# Substitutions in an antibody Fv against an ArnR1-like winged helix-turn-helix protein

The starting design is an antibody Fv that sits across helices and loops of its target, an ArnR1-like winged helix-turn-helix domain-containing protein.

Target: MIIVNLDLELFRSILVAVKKAPSSIVKNNYSIRFDGVHPTTTDYHIHWLIQEGFLAAIDPEYKDREYDYINIELTPKGRQLLDLLTNQDNFEKARAILEDSAIPMTLDALLSVFMKQ

Starting design: VH: EVQLVESGGGLVQPGGSLRLSCVASGLTVDDYSMSWVRQAPGKGLEWVSAIEGNIDLSYYSDSVKGRFTISRDSSMNTLYLQMDSLRVEDTAVYFCARDKDSINDDFYYVSVVFDYWGQGTLVTVSS VL: QSVVTQPPSVSAAPGQKVTISCSGGSFGTAPYLVSWYQQLPGTAPKLLIYDNNKRPSGIPDRFSGSKSGTSATLDITGLQTGDEADYYCGTSAGSFRGIVFGGGTKLTVL

A model of the two together, with the target as the first chain:
């Protein structure tokens, strides 16, 4: 899967929201929303985080919607990415790598670059 | 009862430094996203900086990025704003504010809404 | 970044209605929520309206908000002299990064 114009700040915001949300709230993709961000953009970013293994979720067999994920949880790999992106120096380096890349890069590839140094 | 009390304002020369404090009571600063908002004399409100609740993640307006540092001390229940390389245009009353964080029964919704404000502390940057 | 526009002043007599507008050319088609703040002279701002039209506890229903497209309004009915204040709208600047305030509107009750 090729990343196309994905927003690193939105990825970080989604990870923060999943970490902070009260455990009493069932975390579905459509239950996580950001003021000033279109729902379809948010849902695509959530889908991407699930596909890369940063979030775990249940993907029901029957769907009324393009994306229908329930019980969204932060994985250990997702915690690693969140910790990396909450450091401002690392975030700026990661953003520069993504902006300067001639070829679309996955979040998994990005994390690997930072883990190797 | 929730109270936010700012202090540390004063007169400083351009290029100088100042640290503002916001002492909270009736809430735990670690649990909430907190912001600094400033108001130049006779002017409107301008957002300056925020720090996430429960996560060590900070945000800055372009006008202060690289010069100001927001932080908090959980043992003192205090929010800080370290202001370095001060300029005349940083002259303002600085308010500490709590973000409401909108949640309803079925949704976790992230927005910026300030439901508690301190009284403000005046910073004057002048030769 | 985006400019959020408010009229610089409005005025009306006690008991009348006033409408304060808030619009921004750059928050376009994105689904933005608007909050409104009252600042009485010499005091800190106070939240009046959040999520376009919701009132916090303790705010009387003569304060109401609405939003249509990229334009929002604060309506104040039954004006009282104690309503003389500056009024600010605020909206998100995208992903969670801060708030953009309007320039403020001074309300005079004649």
């Amino acid at each position: 899967m090729i990343i196309v114009n994905l927003d690193l700040e939105l990825f970080r915001s989604i990870l923060v929201a999943v970490k902070k949300a009260p455990s009493s709230i069932v975390k579905n993709n459509y239950s996580i929303r950001f003021d000033g961000v279109h729902p379809t953009t948010t849902d695509y970013h959530i889908h991407w985080l699930i596909q890369e293994g940063f979030l775990a979720a249940i993907d029901p067999e029957y769907k009324d919607r393009e994306y229908d994920y329930i019980n969204i949880e932060l994985t250990p790999k997702g915690r690693q990415l969140l910790d990396l992106l909450t450091n401002q120096d690392n975030f700026e380096k990661a953003r520069a790598i993504l902006e300067d890349s001639a070829i679309p890069m996955t979040l998994d590839a990005l994390l690997s670059v930072f883990m190797k140094q | 009862e929730v109270q936010l009390v700012e202090s540390g304002g004063g007169l400083v020369q351009p290029g100088g430094s100042l640290r503002l404090s916001c002492v909270a009571s009736g809430l735990t600063v670690d649990d909430y996203s907190m912001s600094w908002v400033r108001q130049a004399p006779g002017k409107g409100l301008e957002w300056v900086s925020a720090i996430e609740g429960n996560i060590d993640l900070s945000y800055y307006s372009d006008s202060v990025k690289g010069r100001f540092t927001i932080s908090r001390d959980s043992s003192m229940n205090t929010l800080y704003l370290q202001m370095d390389s001060l300029r005349v245009e940083d002259t303002a009353v600085y308010f500490c504010a709590r973000d409401k964080d909108s949640i309803n029964d079925d949704f976790y919704y992230v927005s910026v809404v300030f439901d508690y404000w301190g009284q403000g502390t005046l910073v004057t940057v002048s030769s | 970044q985006s400019v959020v526009t408010q009229p610089p002043s409005v005025s009306a007599a006690p008991g009348q209605k006033v409408t304060i507008s808030c619009s921004g050319g750059s928050f376009g088609t994105a689904p933005y929520l608007v909050s409104w703040y009252q600042q009485l002279p010499g005091t800190a701002p106070k939240l009046l309206i959040y999520d376009n039209n919701k009132r916090p506890s303790g705010i009387p229903d003569r304060f109401s908000g609405s939003k249509s497209g990229t334009s929002a309004t604060l309506d104040i009915t039954g004006l009282q002299t104690g309503d003389e204040a500056d009024y600010y709208c605020g909206t998100s600047a995208g992903s969670f990064r801060g708030i953009v305030f309007g320039g403020g509107t001074k309300l005079t009750v004649l």

Numbering is sequential along each chain. Heavy-chain CDR-H1 and CDR-H2 meet the helix carrying target Lys20, CDR-H3 pairs its backbone with target Ser31 to Asp35, and the light chain covers target Asp35 and Gly36. Every structure here is computed, and every binding verdict comes from prediction rather than measurement.

## Trial 1: heavy-chain p.Leu57Ser and p.Tyr108Trp

Leu57 rests against target Arg12 and Thr86, while Tyr108 touches target Ala17 and pairs its backbone with Ser31 and Arg33. The variant is predicted to lose much of its affinity. No reliable pose emerges, so neither substitution can be singled out.

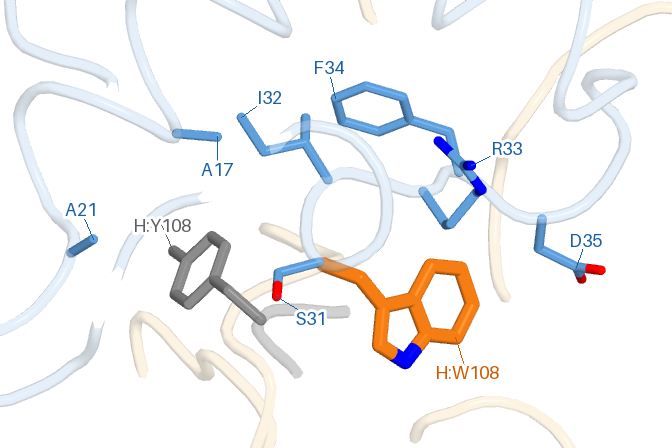
Heavy-chain p.Tyr108Trp near target Ala17, Ser31 and Arg33, with the old side chain gray, the new one orange and target residues blue. Throughout, dashed lines are the polar contacts of just the one model drawn; some don't hold up in repeat predictions, and the text doesn't count them.

## Trial 2: heavy-chain p.Asp101Trp and p.Tyr109Lys

Asp101 grazes target Lys20, and Tyr109 lies against target Arg33 and Asp35. These substitutions produce far weaker predicted binding, without a dependable pose. Removing an acid near one positive residue and adding lysine near another could both hurt.

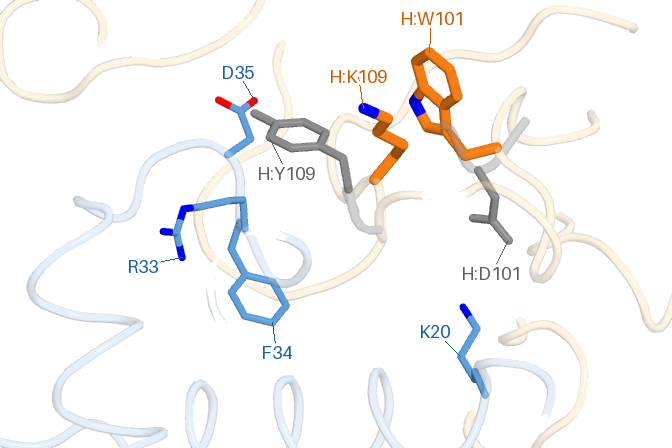
Heavy-chain p.Asp101Trp and p.Tyr109Lys with target Lys20, Arg33 and Asp35.

## Trial 3: heavy-chain p.Gly53Ser and p.Tyr59Gly

Gly53 and Tyr59 only brush target Lys20 and Arg12, respectively. Modelled binding deteriorates. Ser53 hydrogen-bonds to Lys20, but Gly59 makes no lasting contact and light-chain Pro31 loses its backbone bond to target Gly36, perhaps outweighing the gain.

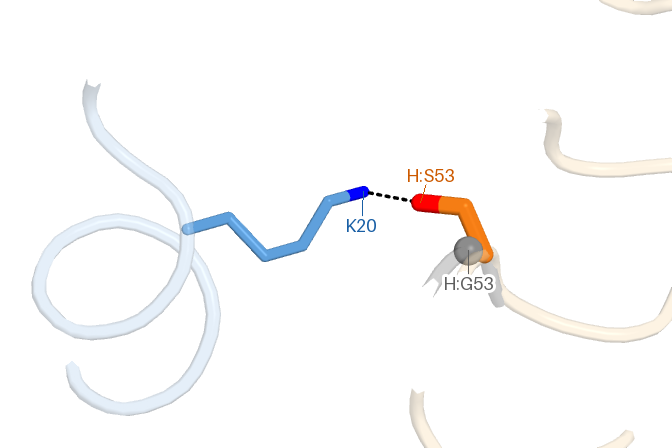
Heavy-chain p.Gly53Ser beside target Lys20.

## Trial 4: light-chain p.Leu33Tyr and p.Gly94Ser

Leu33 meets target Asp35 through packing and a backbone hydrogen bond, and Gly94 skims target Asp35 and Val37. The variant is predicted to perform on par with the running best and is not kept. Tyr33 retains the bond, which probably depends little on the side chain.

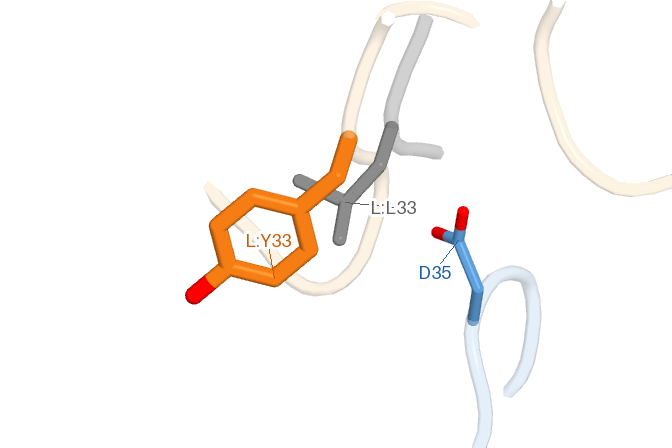
Light-chain p.Leu33Tyr beside target Asp35.

## Trial 5: heavy-chain p.Ile55Ser and light-chain p.Pro31Gly

Ile55 nestles against target Val16, Lys19 and Lys20. Pro31 touches target Pro39 and shares a backbone bond with Gly36. The prediction marks this pair as strongly affinity-lowering. The pose is uncertain, but lost hydrophobic packing and a floppier CDR-L1 are plausible causes.

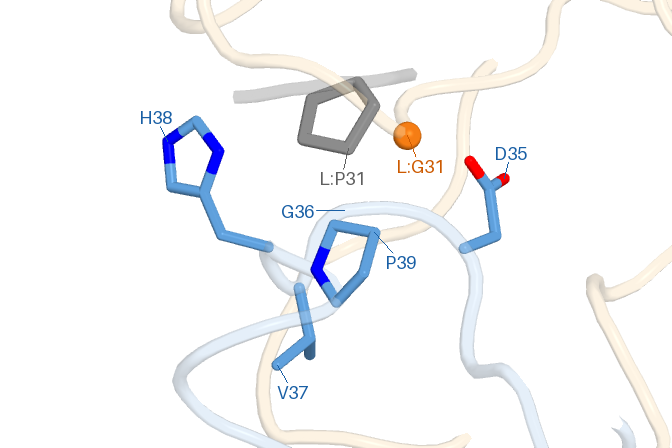
Light-chain p.Pro31Gly overlaid on the earlier pose, near target Gly36 and Pro39.

## Trial 6: heavy-chain p.Leu57Pro and light-chain p.Gly94Ser

Leu57 contacts target Arg12 and Thr86, while Gly94 just reaches target Asp35 and Val37. Affinity is expected to fall sharply, and no convincing pose appears. Since Ser94 is tolerated in trial 4, proline is the likelier cause.

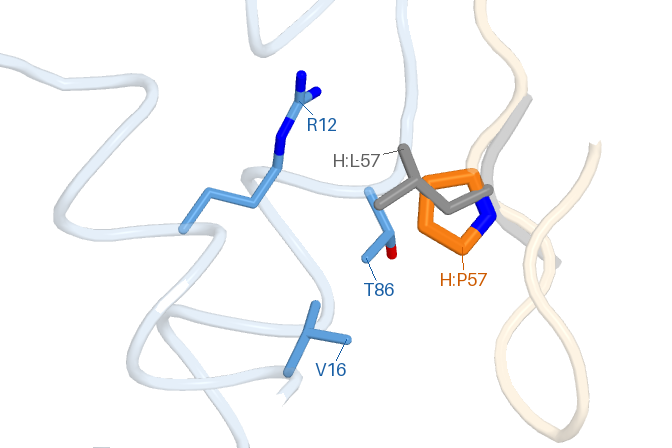
Heavy-chain p.Leu57Pro overlaid on the earlier pose, near target Arg12 and Thr86.

## Trial 7: heavy-chain p.Asp101Glu and light-chain p.Gly98Thr

Asp101 hardly reaches target Lys20, and Gly98 has no stable target contact. The result is tighter predicted binding, and both substitutions enter the running best. Glu101 forms a salt bridge with Lys20, probably because its extra methylene brings the carboxylate within range. Thr98 stays out of steady contact, though an indirect contribution is possible.

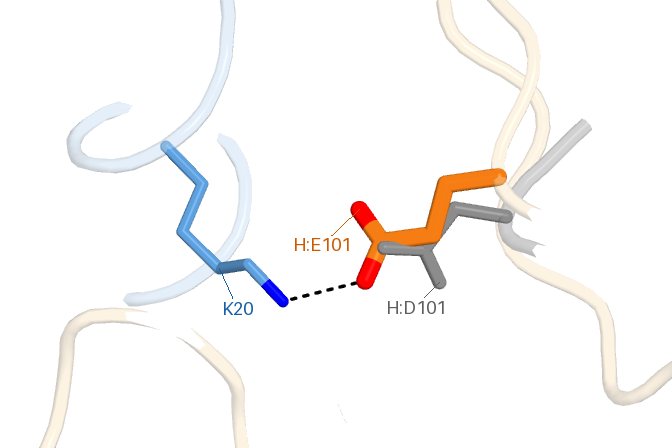
Heavy-chain p.Asp101Glu beside target Lys20.

## Trial 8: heavy-chain p.Tyr108Phe and p.Tyr109Arg

Tyr108 now touches target Ala17 and Ala21 alongside its backbone pairing, and Tyr109 leans on target Arg33 and Asp35. Computed binding deteriorates severely, leaving no trustworthy pose. Arg109 might repel target Arg33, but the missing hydroxyl at 108 could also matter.

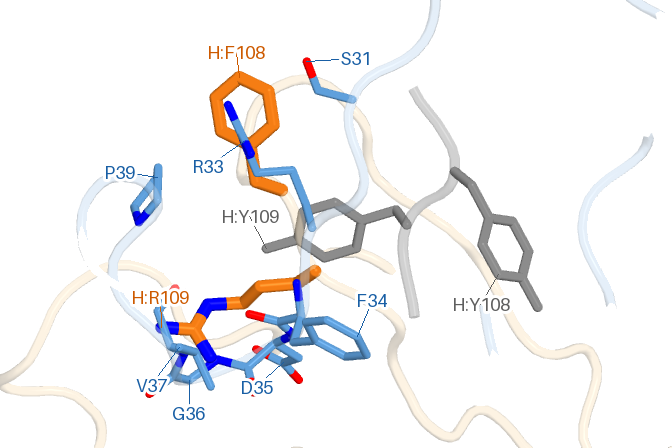
Heavy-chain p.Tyr108Phe and p.Tyr109Arg overlaid on the earlier pose, near target Ser31, Arg33 and Asp35.

## Trial 9: heavy-chain p.Tyr109Gly and light-chain p.Leu33Tyr

Tyr109 covers target Arg33 and Asp35, and Leu33 makes a backbone bond to that aspartate. The variant is predicted to perform far worse than the running best, with its placement unresolved. Trial 4 tolerates Tyr33, which points to lost ring packing or added flexibility at 109.

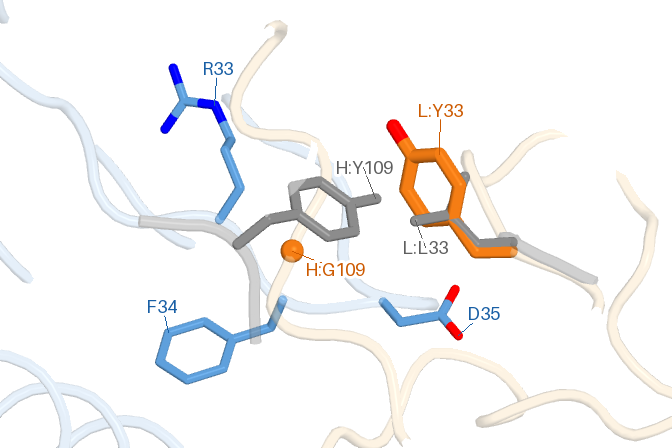
Heavy-chain p.Tyr109Gly and light-chain p.Leu33Tyr overlaid on the earlier pose, near target Arg33 and Asp35.

## Trial 10: light-chain p.Tyr32His and p.Phe96Thr

Tyr32 sits on target Gly36, while Phe96 spans target Glu9, Leu10, Ser13, Phe34 and Val37. The pair is computed to be affinity-enhancing and is carried forward. His32 keeps the Gly36 contact, and Thr96 touches only Glu9.

Nearby, light-chain Ser95 gains backbone and side-chain hydrogen bonds to target Ser13, and light-chain Gly94 pairs with the backbone of target Asp35 as heavy-chain Val110 releases it. The smaller threonine may let CDR-L3 settle closer, although neither substitution is tested alone.

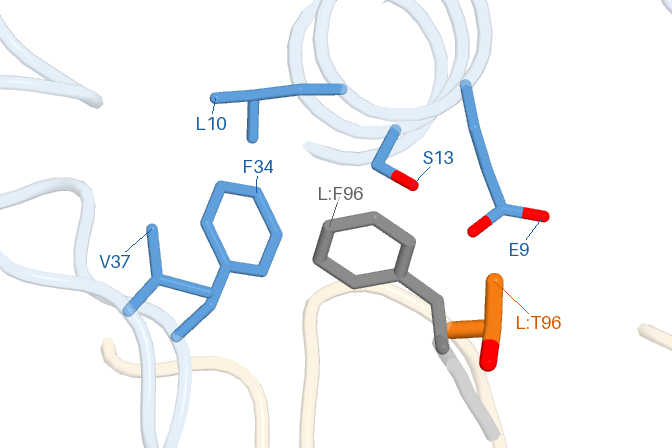
Light-chain p.Phe96Thr among target Glu9, Leu10, Ser13, Phe34 and Val37.

## Trial 11: heavy-chain p.Leu57Pro and light-chain p.Ser95Ala

Leu57 meets target Arg12 and Thr86, while Ser95 bonds to target Ser13 and touches Phe34. The variant is predicted to lose a great deal of affinity. Pro57 keeps both contacts, but heavy-chain Gly53 loses a backbone bond to target Lys20. Ala95 touches target Leu10 and Phe34 and retains only the backbone bond to Ser13. A distorted CDR-H2 and the missing hydroxyl may both contribute, despite new contacts elsewhere.

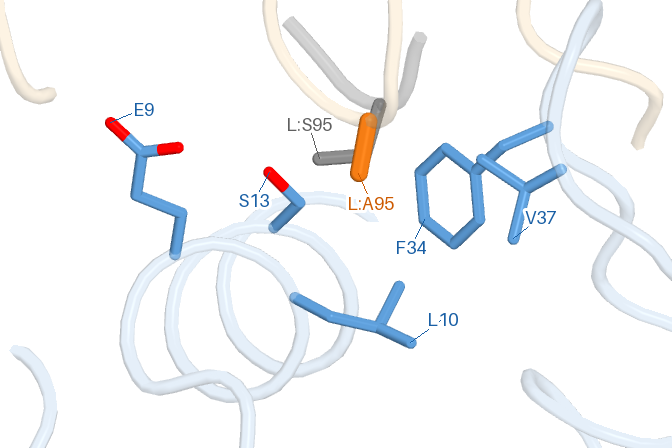
Light-chain p.Ser95Ala near target Leu10, Ser13 and Phe34.

## Trial 12: heavy-chain p.Asn104Trp and light-chain p.His32Lys

Asn104 has no persistent target contact, and His32 rests on target Gly36. The substitutions produce weaker modelled binding. Trp104 finds no partner and Lys32 still touches Gly36, so local contacts explain little. Light-chain Gly94 does lose its bond to target Asp35.

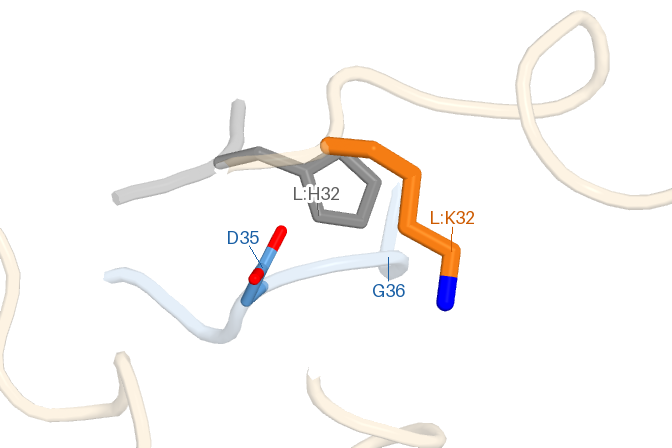
Light-chain p.His32Lys beside target Asp35 and Gly36.

## Trial 13: heavy-chain p.Ser33Thr and p.Glu52Leu

Ser33 hydrogen-bonds to target Lys20, and Glu52 forms a salt bridge with it. Predicted binding deteriorates sharply, with no credible pose. Leucine cannot pair with the lysine's charge, a likely cause, though threonine's added methyl could also crowd the site.

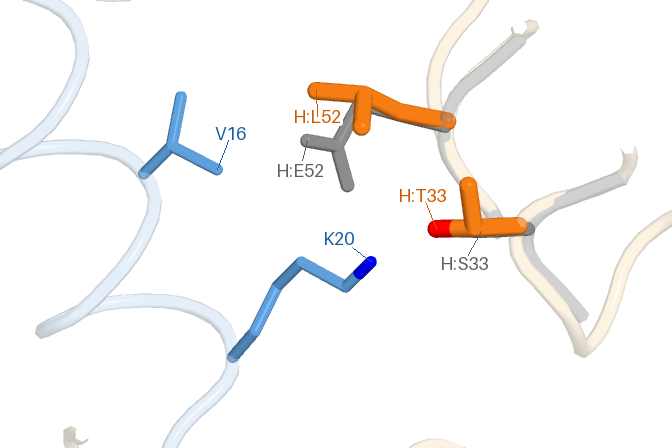
Heavy-chain p.Ser33Thr and p.Glu52Leu overlaid on the earlier pose, near target Val16 and Lys20.

## Trial 14: heavy-chain p.Tyr108Arg and p.Tyr109Ala

Tyr108 now lies against target Ala17, Ala21 and Pro22 and pairs with the Ser31 backbone. Tyr109 contacts target Arg33. In the prediction, this variant fares far worse than the running best. It cannot be placed reliably, but removing both rings presumably strips packing from CDR-H3.

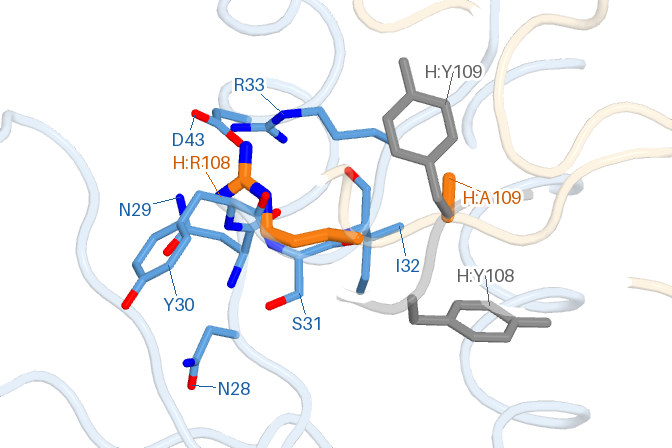
Heavy-chain p.Tyr108Arg and p.Tyr109Ala overlaid on the earlier pose, near target Tyr30, Ser31 and Arg33.

## Trial 15: heavy-chain p.Leu57Ala and light-chain p.Leu33Phe

Leu57 bridges target Arg12 and Thr86, and Leu33 has its backbone bond to target Asp35. The pair is predicted to be affinity-lowering. Phe33 keeps that bond and adds packing, whereas Ala57 reaches only Thr86. Other contacts shift both ways, with light-chain Gly94 losing its Asp35 bond, so the shorter side chain may be only part of the cause.

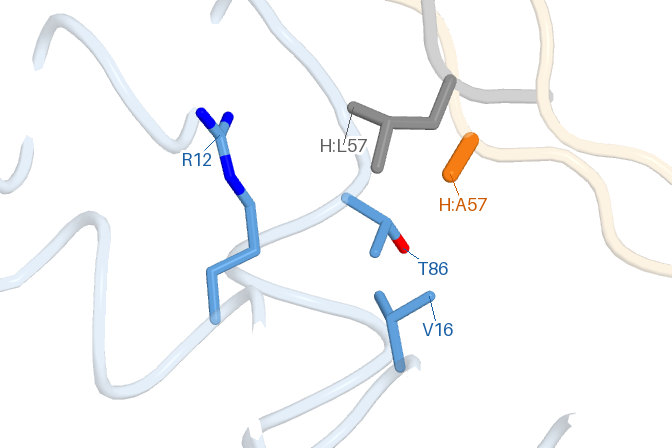
Heavy-chain p.Leu57Ala near target Arg12, Val16 and Thr86.

## Trial 16: heavy-chain p.Tyr59Phe and p.Tyr108Leu

Tyr59 grazes target Arg12, and Tyr108 covers target Ala17, Ala21 and Pro22. The variant is expected to lose affinity heavily, and its pose is unresolved. That patch may favor tyrosine's particular shape and hydroxyl, though position 59 could contribute.

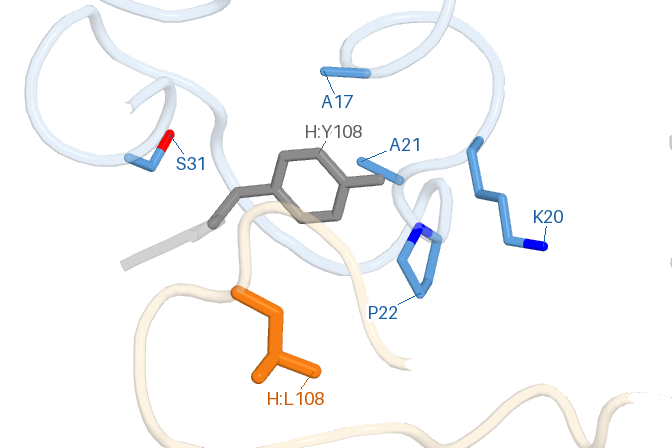
Heavy-chain p.Tyr108Leu near target Ala17, Ala21 and Pro22.

## Trial 17: light-chain p.Gly94Val and p.Arg97Asn

Gly94 pairs with the backbone of target Asp35, while Arg97 puts a positive charge near target Lys20. The outcome is weaker predicted binding. Neither new residue holds a target contact, and the bonds from light-chain Ser95 to target Ser13 and heavy-chain Gly53 to Lys20 disappear. Branched valine may displace CDR-L3, outweighing any relief of repulsion.

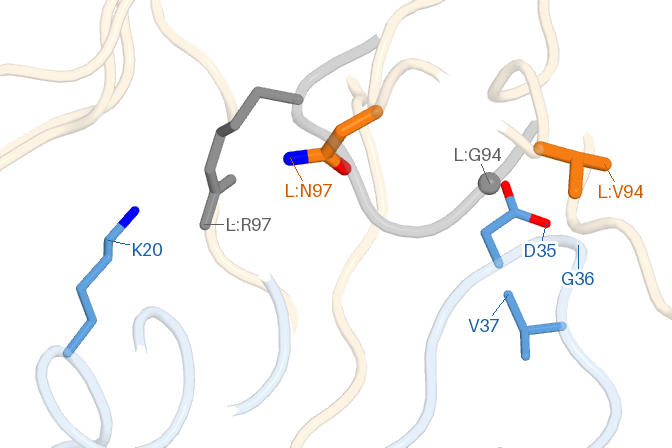
Light-chain p.Gly94Val and p.Arg97Asn with target Lys20 and Asp35.

## The overall best and what this target wants

The best design comes from trial 10 and carries heavy-chain p.Asp101Glu with light-chain p.Tyr32His, p.Phe96Thr and p.Gly98Thr. It is predicted to bind far better than the start, with moderate confidence in the modelled interface.

Final design: VH: EVQLVESGGGLVQPGGSLRLSCVASGLTVDDYSMSWVRQAPGKGLEWVSAIEGNIDLSYYSDSVKGRFTISRDSSMNTLYLQMDSLRVEDTAVYFCARDKESINDDFYYVSVVFDYWGQGTLVTVSS VL: QSVVTQPPSVSAAPGQKVTISCSGGSFGTAPHLVSWYQQLPGTAPKLLIYDNNKRPSGIPDRFSGSKSGTSATLDITGLQTGDEADYYCGTSAGSTRTIVFGGGTKLTVL

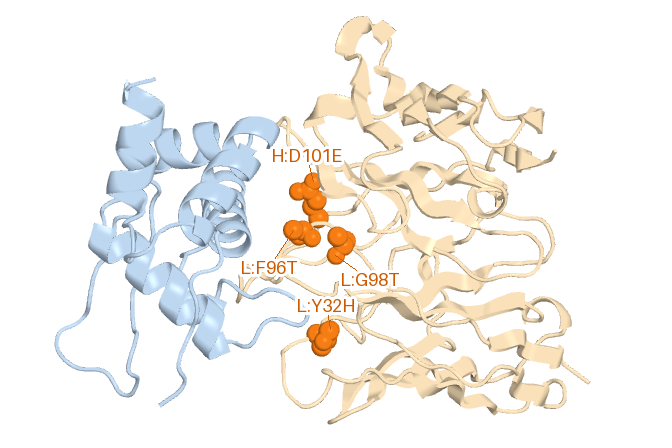
The whole final complex, with the target pale blue, the binder pale orange and side chains that differ from the start as orange spheres.

The predictions favor surrounding target Lys20 with acids and small hydrogen-bonding residues: heavy-chain Glu52, Glu101 and Ser33. Beside them, they favor aliphatic packing from heavy-chain Ile55 and Leu57. In CDR-H3 they favor Tyr108 against target Ala17, Ala21 and Pro22, and Tyr109 against target Arg33, supported by backbone pairing.

On the light chain, they favor small CDR-L3 residues: Gly94 at target Asp35, the Ser95 hydroxyl at target Ser13, and Thr96 at target Glu9. Light-chain Pro31 and His32 cover target Gly36, while position 33 bonds through its backbone and appears more permissive.

Because substitutions come in pairs, these preferences are inferences. The predictions argue against removing the acids around target Lys20, replacing heavy-chain Tyr108 or Tyr109, shrinking heavy-chain Ile55 or Leu57, putting proline at heavy-chain 57, or placing valine at light-chain 94.